Phe32 stood out in the target site: an aromatic side chain on a helix that also presented Met21, Lys22 and Leu25, followed by a loop running from acidic Asp35 to Pro38. The target was the tRNA(adenine(34)) deaminase from Candidatus Babeliales, and the binder was a 92-residue minibinder. All structures and binding changes described here came from computational prediction rather than measurement.

Target sequence: MVKGFFVSDDIKNFKFDDFGMKHALKQAGKAFACDEVPIGAVILNKDGKIIARAYNQVEKKHTQLAHAELQVLHKVTKKLERWRLNDCTLYVTLQPCIMCMGALILSRIGRIVYAANSPLFGCNVDKYEWFGIYKDSLPLIEFQEKMNR

Starting binder sequence: DYDKAIDELVEKYGVSDEARRKLKALFNQQRFGSDGKRRNYKVVILFKIIFAFLDKEEAKEFLKEEIARLEKSKANKDKLKVLKFILEELNK

Computed backbone of the complex, before any changes:
Amino acid sequence: MVKGFFVSDDIKNFKFDDFGMKHALKQAGKAFACDEVPIGAVILNKDGKIIARAYNQVEKKHTQLAHAELQVLHKVTKKLERWRLNDCTLYVTLQPCIMCMGALILSRIGRIVYAANSPLFGCNVDKYEWFGIYKDSLPLIEFQEKMNR
Amino acid sequence: DYDKAIDELVEKYGVSDEARRKLKALFNQQRFGSDGKRRNYKVVILFKIIFAFLDKEEAKEFLKEEIARLEKSKANKDKLKVLKFILEELNK
């Protein structure tokens, strides 16, 4: 296990969370209009700028690999020309499944923020002992629930 | 599970019992898939996301944007009916 995996100090800057999630919601709307499961995702850098965005295209592309999370990871790593994303935050509308959570953890993403839980398919890393091999490298995983107004 | 999502909408935004019944009737009558198949779970997931993150006024603005996007597509008439119905109820 590589000891040097850790969350960047800049990743704890939470002031962009509303902005990031609202853009993920816009992506979910695009998926919905295309007769897809309405999952949208964006990845922001430490400065709050959107590096990439994606929406679910499983039906259009005929593959489970077209989840919003996987597509946005591919776009970000292609754009940055690196795979380690410890200074980035993912905003996703629905709790990632076990497949996408694995990809996110392996990418060293710094934070994962999701808007809604997914009881059937959502991955709670605490319930899977084998994620424990990454426990010192796990991202900050946050459920973003907006206060009632 | 459509019933639970609709009940959560009614509770959070104060939508009437009559609106709840009409919405459930719309769900039973509509074919949400672009291929003509019933894809109700996708609508349920969208409502779940709205309920989890947006307050009433933000939900109205989101619905307006989505309705505008769907109006550009002829294949989304059933989704449009449901979203327009919900927006109308939230404006009461």
């Amino acid at each position: 296990m590589v000891k040097g995996f850790f969350v960047s100090d800049d990743i704890k800057n939470f002031k962009f969370d509303d902005f990031g999630m609202k853009h993920a919601l816009k992506q979910a709307g695009k998926a919905f209009a295309c007769d897809e499961v309405p999952i949208g995702a964006v990845i922001l850098n430490k400065d709050g700028k959107i590096i990439a965005r994606a929406y679910n295209q499983v039906e259009k592309k005929h593959t489970q690999l077209a989840h919003a999370e996987l597509q946005v990871l591919h776009k970000v790593t292609k754009k940055l020309e690196r795979w380690r994303l410890n200074d980035c935050t993912l905003y996703v509308t629905l709790q990632p499944c076990i497949m996408c959570m694995g990809a996110l953890i392996l990418s060293r993403i710094g934070r994962i923020v999701y808007a809604a839980n997914s009881p059937l398919f959502g991955c709670n890393v605490d319930k899977y002992e084998w994620f424990g091999i990454y426990k010192d490298s796990l991202p900050l995983i946050e459920f973003q629930e907006k206060m009632n107004r | 599970d459509y019933d639970k999502a609709i009940d959560e909408l009614v509770e959070k935004y104060g939508v009437s019992d009559e609106a709840r019944r009409k919405l459930k009737a719309l769900f039973n009558q509509q074919r949400f898939g672009s291929d003509g198949k019933r894809r109700n779970y996708k609508v349920v997931i969208l409502f779940k996301i709205i309920f989890a993150f947006l307050d009433k006024e933000e939900a109205k603005e989101f619905l307006k944007e989505e309705i505008a996007r769907l109006e550009k597509s002829k294949a989304n008439k059933d989704k449009l009916k449901v979203l327009k119905f919900i927006l109308e109820e939230l404006n009461k």

In the starting model, binder helix 3 lay across the site, reaching target Asp35 with Lys42, Phe32 with Val43 and Leu46, and Leu25 with Ile49 and Phe53. Helices 4 and 5 supplied further contacts. Each mutant was built on, and compared with, the best design so far, termed the incumbent.

Predicted binding after D55S/F62L was far worse than that of the starting design. Binder Asp55, in a loop, had formed a salt bridge with target Arg149, while Phe62 in helix 4 had rested against target Leu25. The mutant could not be placed reliably, so its contacts were unknown. Loss of charge, loss of aromatic surface or both might have been responsible.

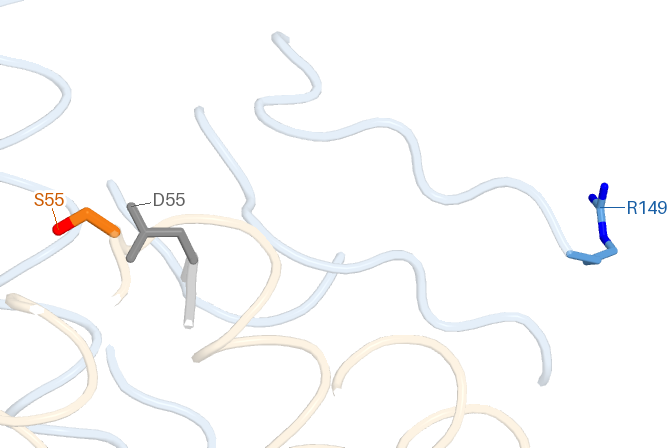
D55S near target Arg149, with the old side chain in gray, the new one in orange and target residues in blue. Dashes in these pictures mark polar contacts in a single prediction; the text follows the consensus of the predictions, so the two can differ.

E58A seemed to hurt modelled binding. Binder Glu58, in helix 4, had formed salt bridges with target Lys22 and Arg149, whereas alanine only grazed target Met147. Binder Phe53 also left target Lys22 and gained contact with Met147. This basic patch probably favored an acidic partner.

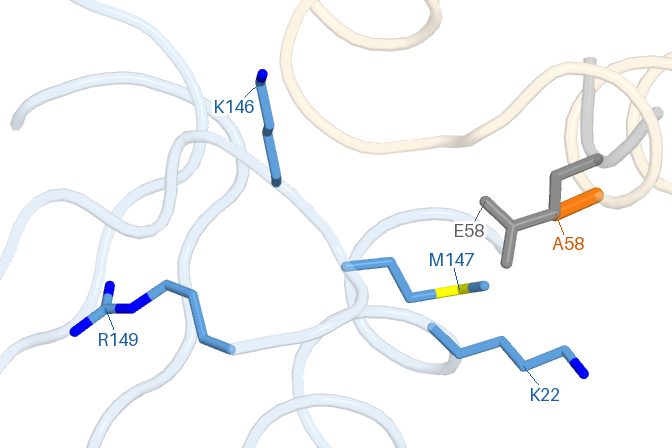
E58A with target Lys22, Lys146, Met147 and Arg149.

Given V43T, the binder was expected to bind better, and this mutant became the incumbent. Threonine resembles valine in shape but carries a hydroxyl, and both touched target Phe32 from helix 3. The only new feature, binder Glu58 approaching the like-charged target Asp18, did not explain the gain.

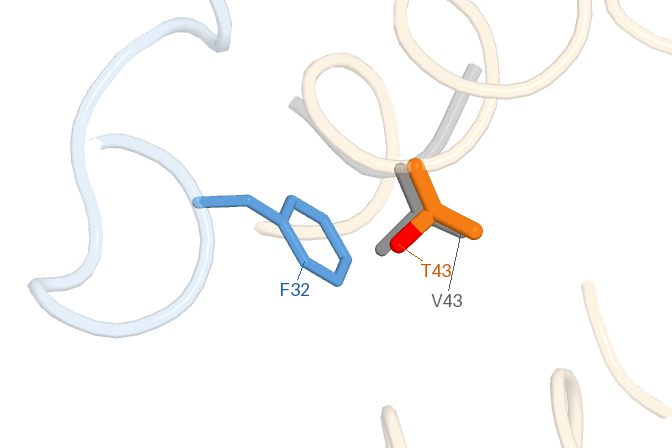
V43T beside target Phe32.

Placed in the incumbent, E58F shifted predicted binding very unfavorably. Binder Glu58 had been paired with target Lys22, despite the nearby Asp18, and phenylalanine could form no such salt bridge. No dependable complex was obtained, but the result suggested that hydrophobic bulk could not substitute for the charge.

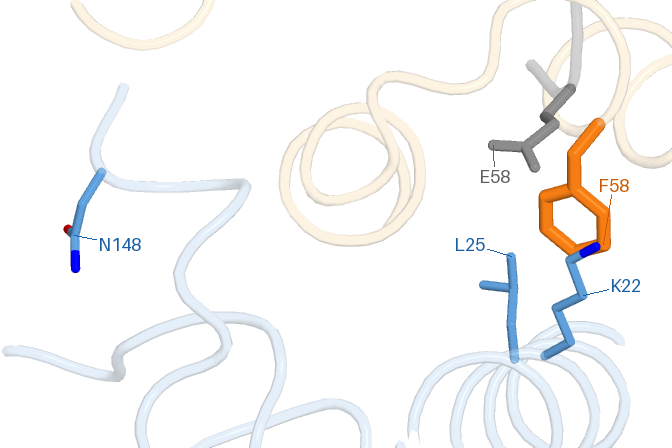
E58F with target Lys22, Leu25 and Asn148.

Computed binding after A52R was worse than that of the incumbent. Binder Ala52, in helix 3, had sat against target Ala116, whereas the long arginine reached target Phe143 and Glu145 without forming a salt bridge. Binder Lys48 lost its hydrogen bond to the target Asn117 backbone, and Phe53 moved from target Asp18 and Lys22 toward Met147. The larger residue may have disturbed the seating of the helix.

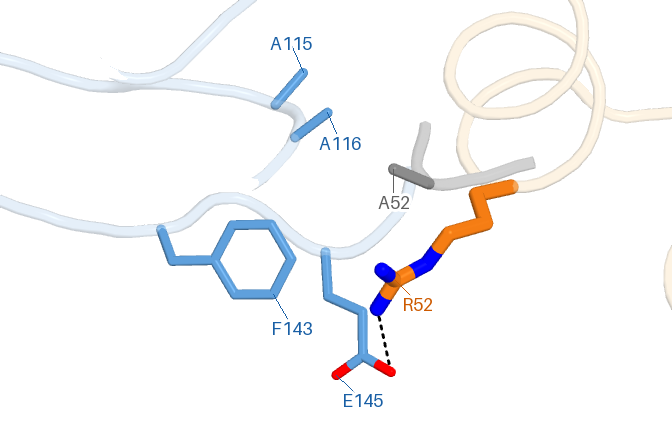
A52R with target Ala115, Ala116, Phe143 and Glu145.

K42N appeared to help predicted binding and was carried forward. From helix 3, binder Lys42 had lain along target Asp35, Glu36 and Val37, making a salt bridge and a backbone hydrogen bond with Asp35. Asparagine instead touched target Phe32 and Pro38 and hydrogen-bonded to the Glu36 backbone, while binder Arg38 took up a bond to the target Asp35 backbone. A short, neutral amide seemed to fit this loop well enough to outweigh the lost charge pair.

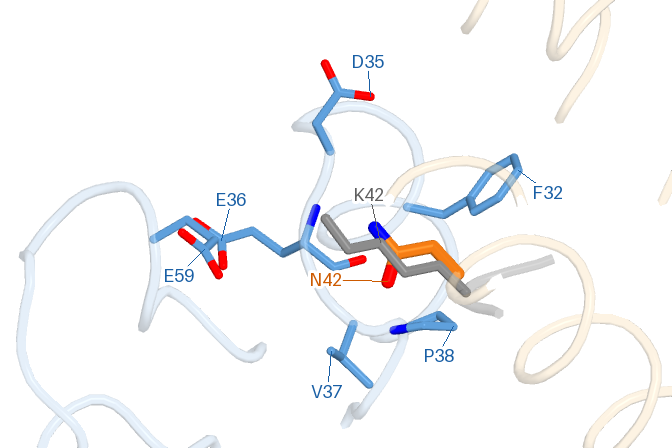
K42N with target Phe32, Asp35, Glu36, Val37 and Pro38.

With L46F/F53I, the binder was predicted to bind better, and both helix 3 replacements entered the incumbent. Binder Phe46 kept the leucine's contacts with target Phe32 and Pro38 and added Gly29, where the lack of a side chain plausibly left room for a ring. Binder Ile53 retained target Met21 and Leu25, gave up Asp18, Lys22, Gln144 and Lys146, and gained Ala115 and a backbone-mediated hydrogen bond with Arg149. Binder Ala52 also came against target Ala115. The pair may have let the helix settle more closely, but neither replacement could be credited alone.

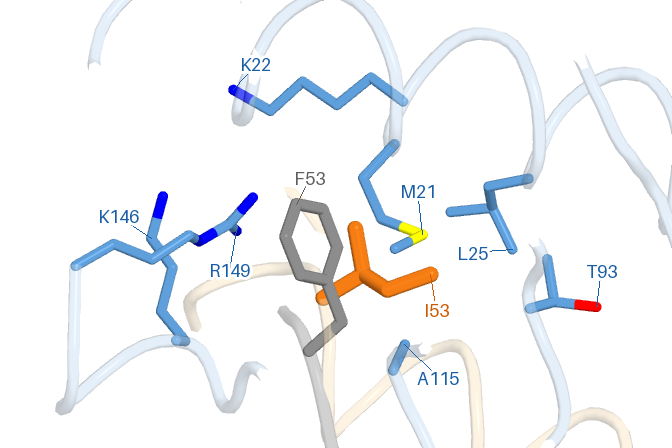
F53I with target Met21, Lys22, Leu25, Ala115 and Arg149.

Introducing K48F shifted modelled binding unfavorably. Binder Lys48, in helix 3, had touched target Ala116 and hydrogen-bonded to both the backbone and the side chain of Asn117. Phenylalanine kept only the Ala116 contact, and binder Ala52 parted from target Ala115. This loop probably called for a hydrogen-bond donor, which the ring lacked.

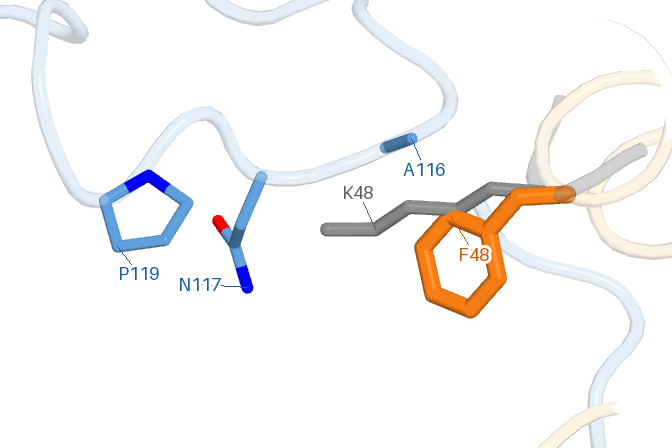
K48F with target Ala116, Asn117 and Pro119.

Predicted binding of K48V/K74G was weaker than that of the incumbent. Valine at binder position 48 scarcely reached target Ala116 and offered Asn117 no hydrogen bonds, and binder Ile49 lost target Leu25. Binder position 74, in a loop, had no persistent target contact as lysine or glycine. Position 48 was therefore the likelier cause, although added loop flexibility could not be excluded.

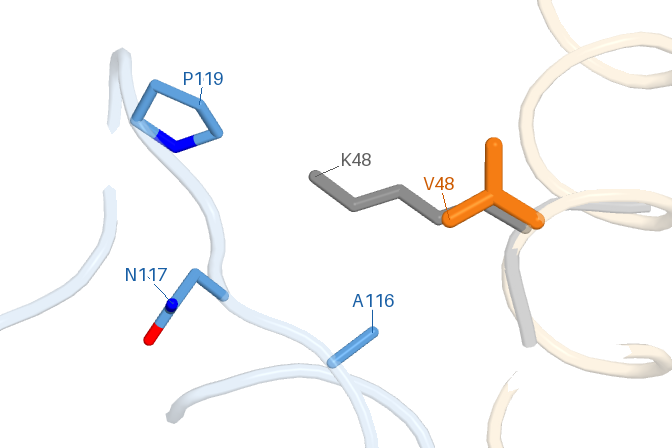
K48V with target Ala116, Asn117 and Pro119.

F46L/K48I seemed to hurt computed binding severely. Restoring leucine at binder position 46 preserved contact with target Phe32 and Pro38 but gave up Gly29. Binder Ile48 only brushed target Ala116 and lacked the lysine's bonds to Asn117, and binder Thr43 separated from target Phe32. Weakening two points on one helix might have explained the size of the drop, which could not be divided between them.

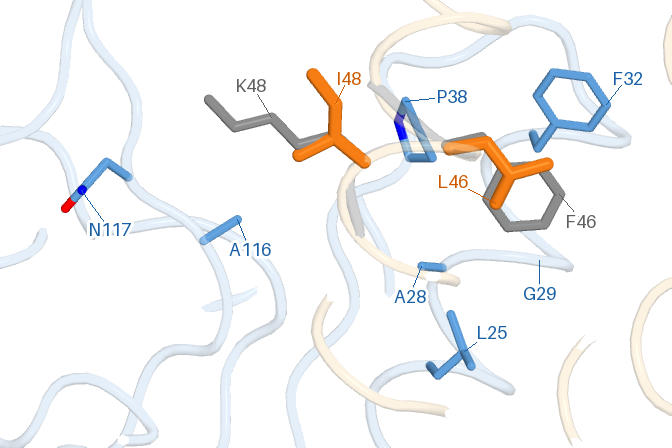
F46L/K48I with target Gly29, Phe32, Pro38, Ala116 and Asn117.

Given E58D, the binder was expected to bind about as well as before, and the incumbent was retained. Though shorter than glutamate, binder Asp58 kept the salt bridge with target Lys22. Together with the alanine and phenylalanine mutants, this suggested that charge mattered more than length here.

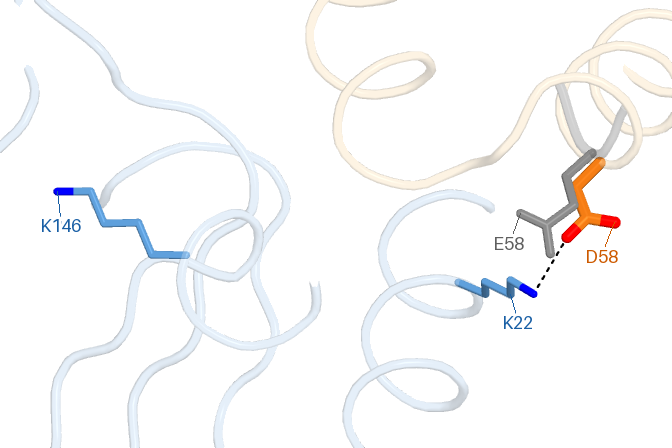
E58D with target Lys22 and Lys146.

In the incumbent, I53N/F62L shifted predicted binding sharply for the worse. Binder Asn53 kept contact with target Ala115 and hydrogen-bonded to its backbone, but lost Met21, Leu25 and Arg149. Binder Leu62 touched target Lys26 instead of the Leu25 that phenylalanine had covered. Target Leu25 thus lost hydrophobic partners on both helices, a plausible reason for the decline. F62L had also appeared with D55S but was never examined alone.

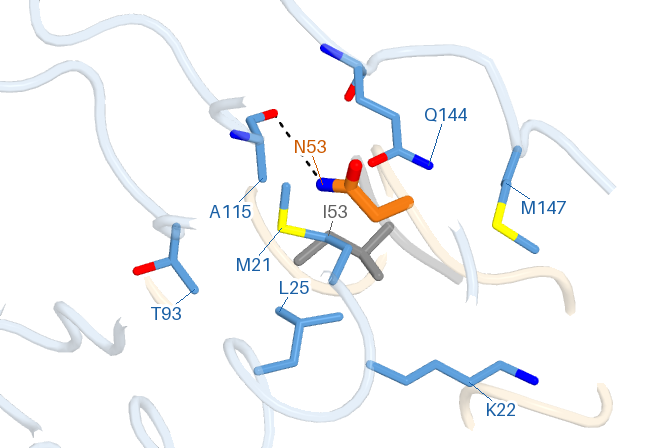
I53N with target Met21, Lys22, Leu25 and Ala115.

Modelled binding after N28R was on par with that of the incumbent, which remained in place. Binder position 28, in helix 2, made no lasting target contact with either residue. Binder Lys48 lost its bond to the target Asn117 side chain but kept the one to the backbone, hinting that the former was dispensable.

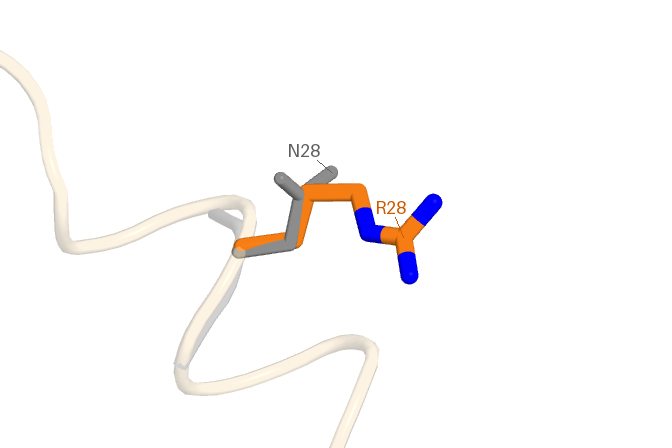
N28R, with no target residue close enough to be drawn.

F46W/A52V appeared to hurt predicted binding. Binder Trp46 retained the phenylalanine's contacts with target Gly29, Phe32 and Pro38 and added Leu25 and Ala28. Binder Val52 stayed on target Ala115 and reached Glu145, but lacked the alanine's backbone-to-backbone hydrogen bond with Lys146. Either larger side chain may have crowded the interface, and A52R had already suggested limited room at position 52.

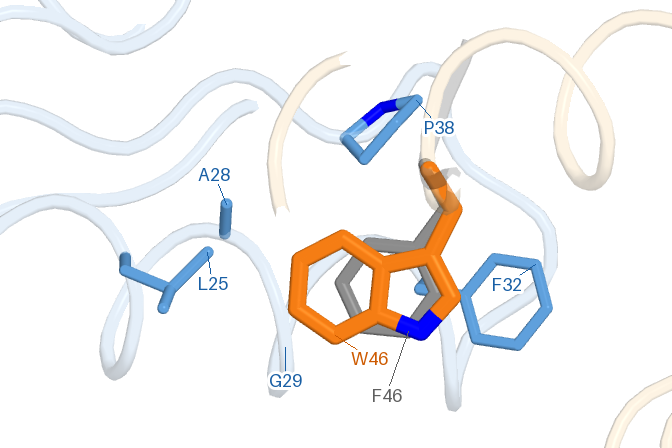
F46W with target Leu25, Ala28, Gly29, Phe32 and Pro38.

With K48P, the binder was expected to bind far worse. The lysine's contacts with target Ala116 and Asn117 vanished, and proline made no stable ones of its own. Binder Arg38 also lost target Asp35 and Glu59, and binder Ile49 lost target Leu25. Proline lacks a backbone amide hydrogen and may have distorted helix 3, spreading the damage beyond its own position.

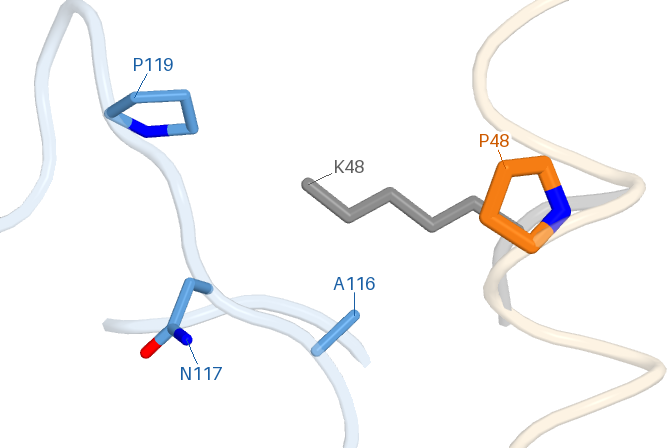
K48P with target Ala116, Asn117 and Pro119.

The best design overall carried K42N/V43T/L46F/F53I. Its interface was modelled with confidence, and its predicted binding was far better than that of the starting design.

Final binder sequence: DYDKAIDELVEKYGVSDEARRKLKALFNQQRFGSDGKRRNYNTVIFFKIIFAILDKEEAKEFLKEEIARLEKSKANKDKLKVLKFILEELNK

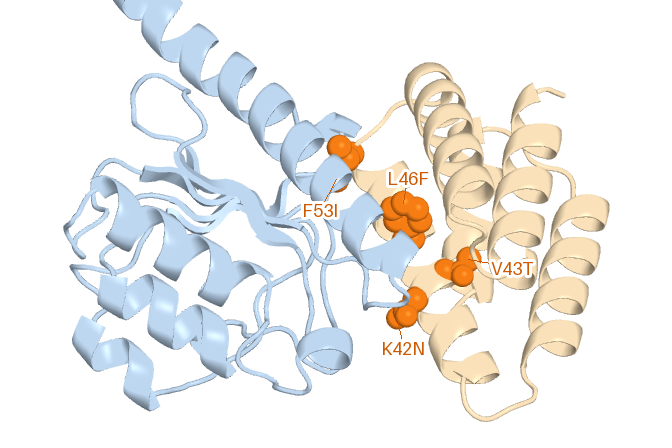
The final complex, with the target in pale blue, the binder in pale orange and side chains that differ from the start as orange spheres.

Overall, the predictions favored a binder whose helix 3 covered the target's nonpolar surface and anchored to the flanking loops through hydrogen bonds. Around target Phe32 and Pro38, they preferred a short amide at binder position 42, threonine at 43 and phenylalanine at 46, the last adopted together with isoleucine at 53. That isoleucine, with binder Ile49 and Phe62, gave target Leu25 a hydrophobic cover, while binder Leu70, Lys79 and Leu83, never varied, also met target Phe32. The favored polar anchors were lysine at binder position 48, facing target Asn117, and either acidic residue at 58, facing target Lys22. Binder position 52 fared best as alanine. The changes to avoid were nonpolar residues at 58 or 48, especially proline at 48, and probably added bulk at 52 or thinner hydrophobic cover over target Leu25.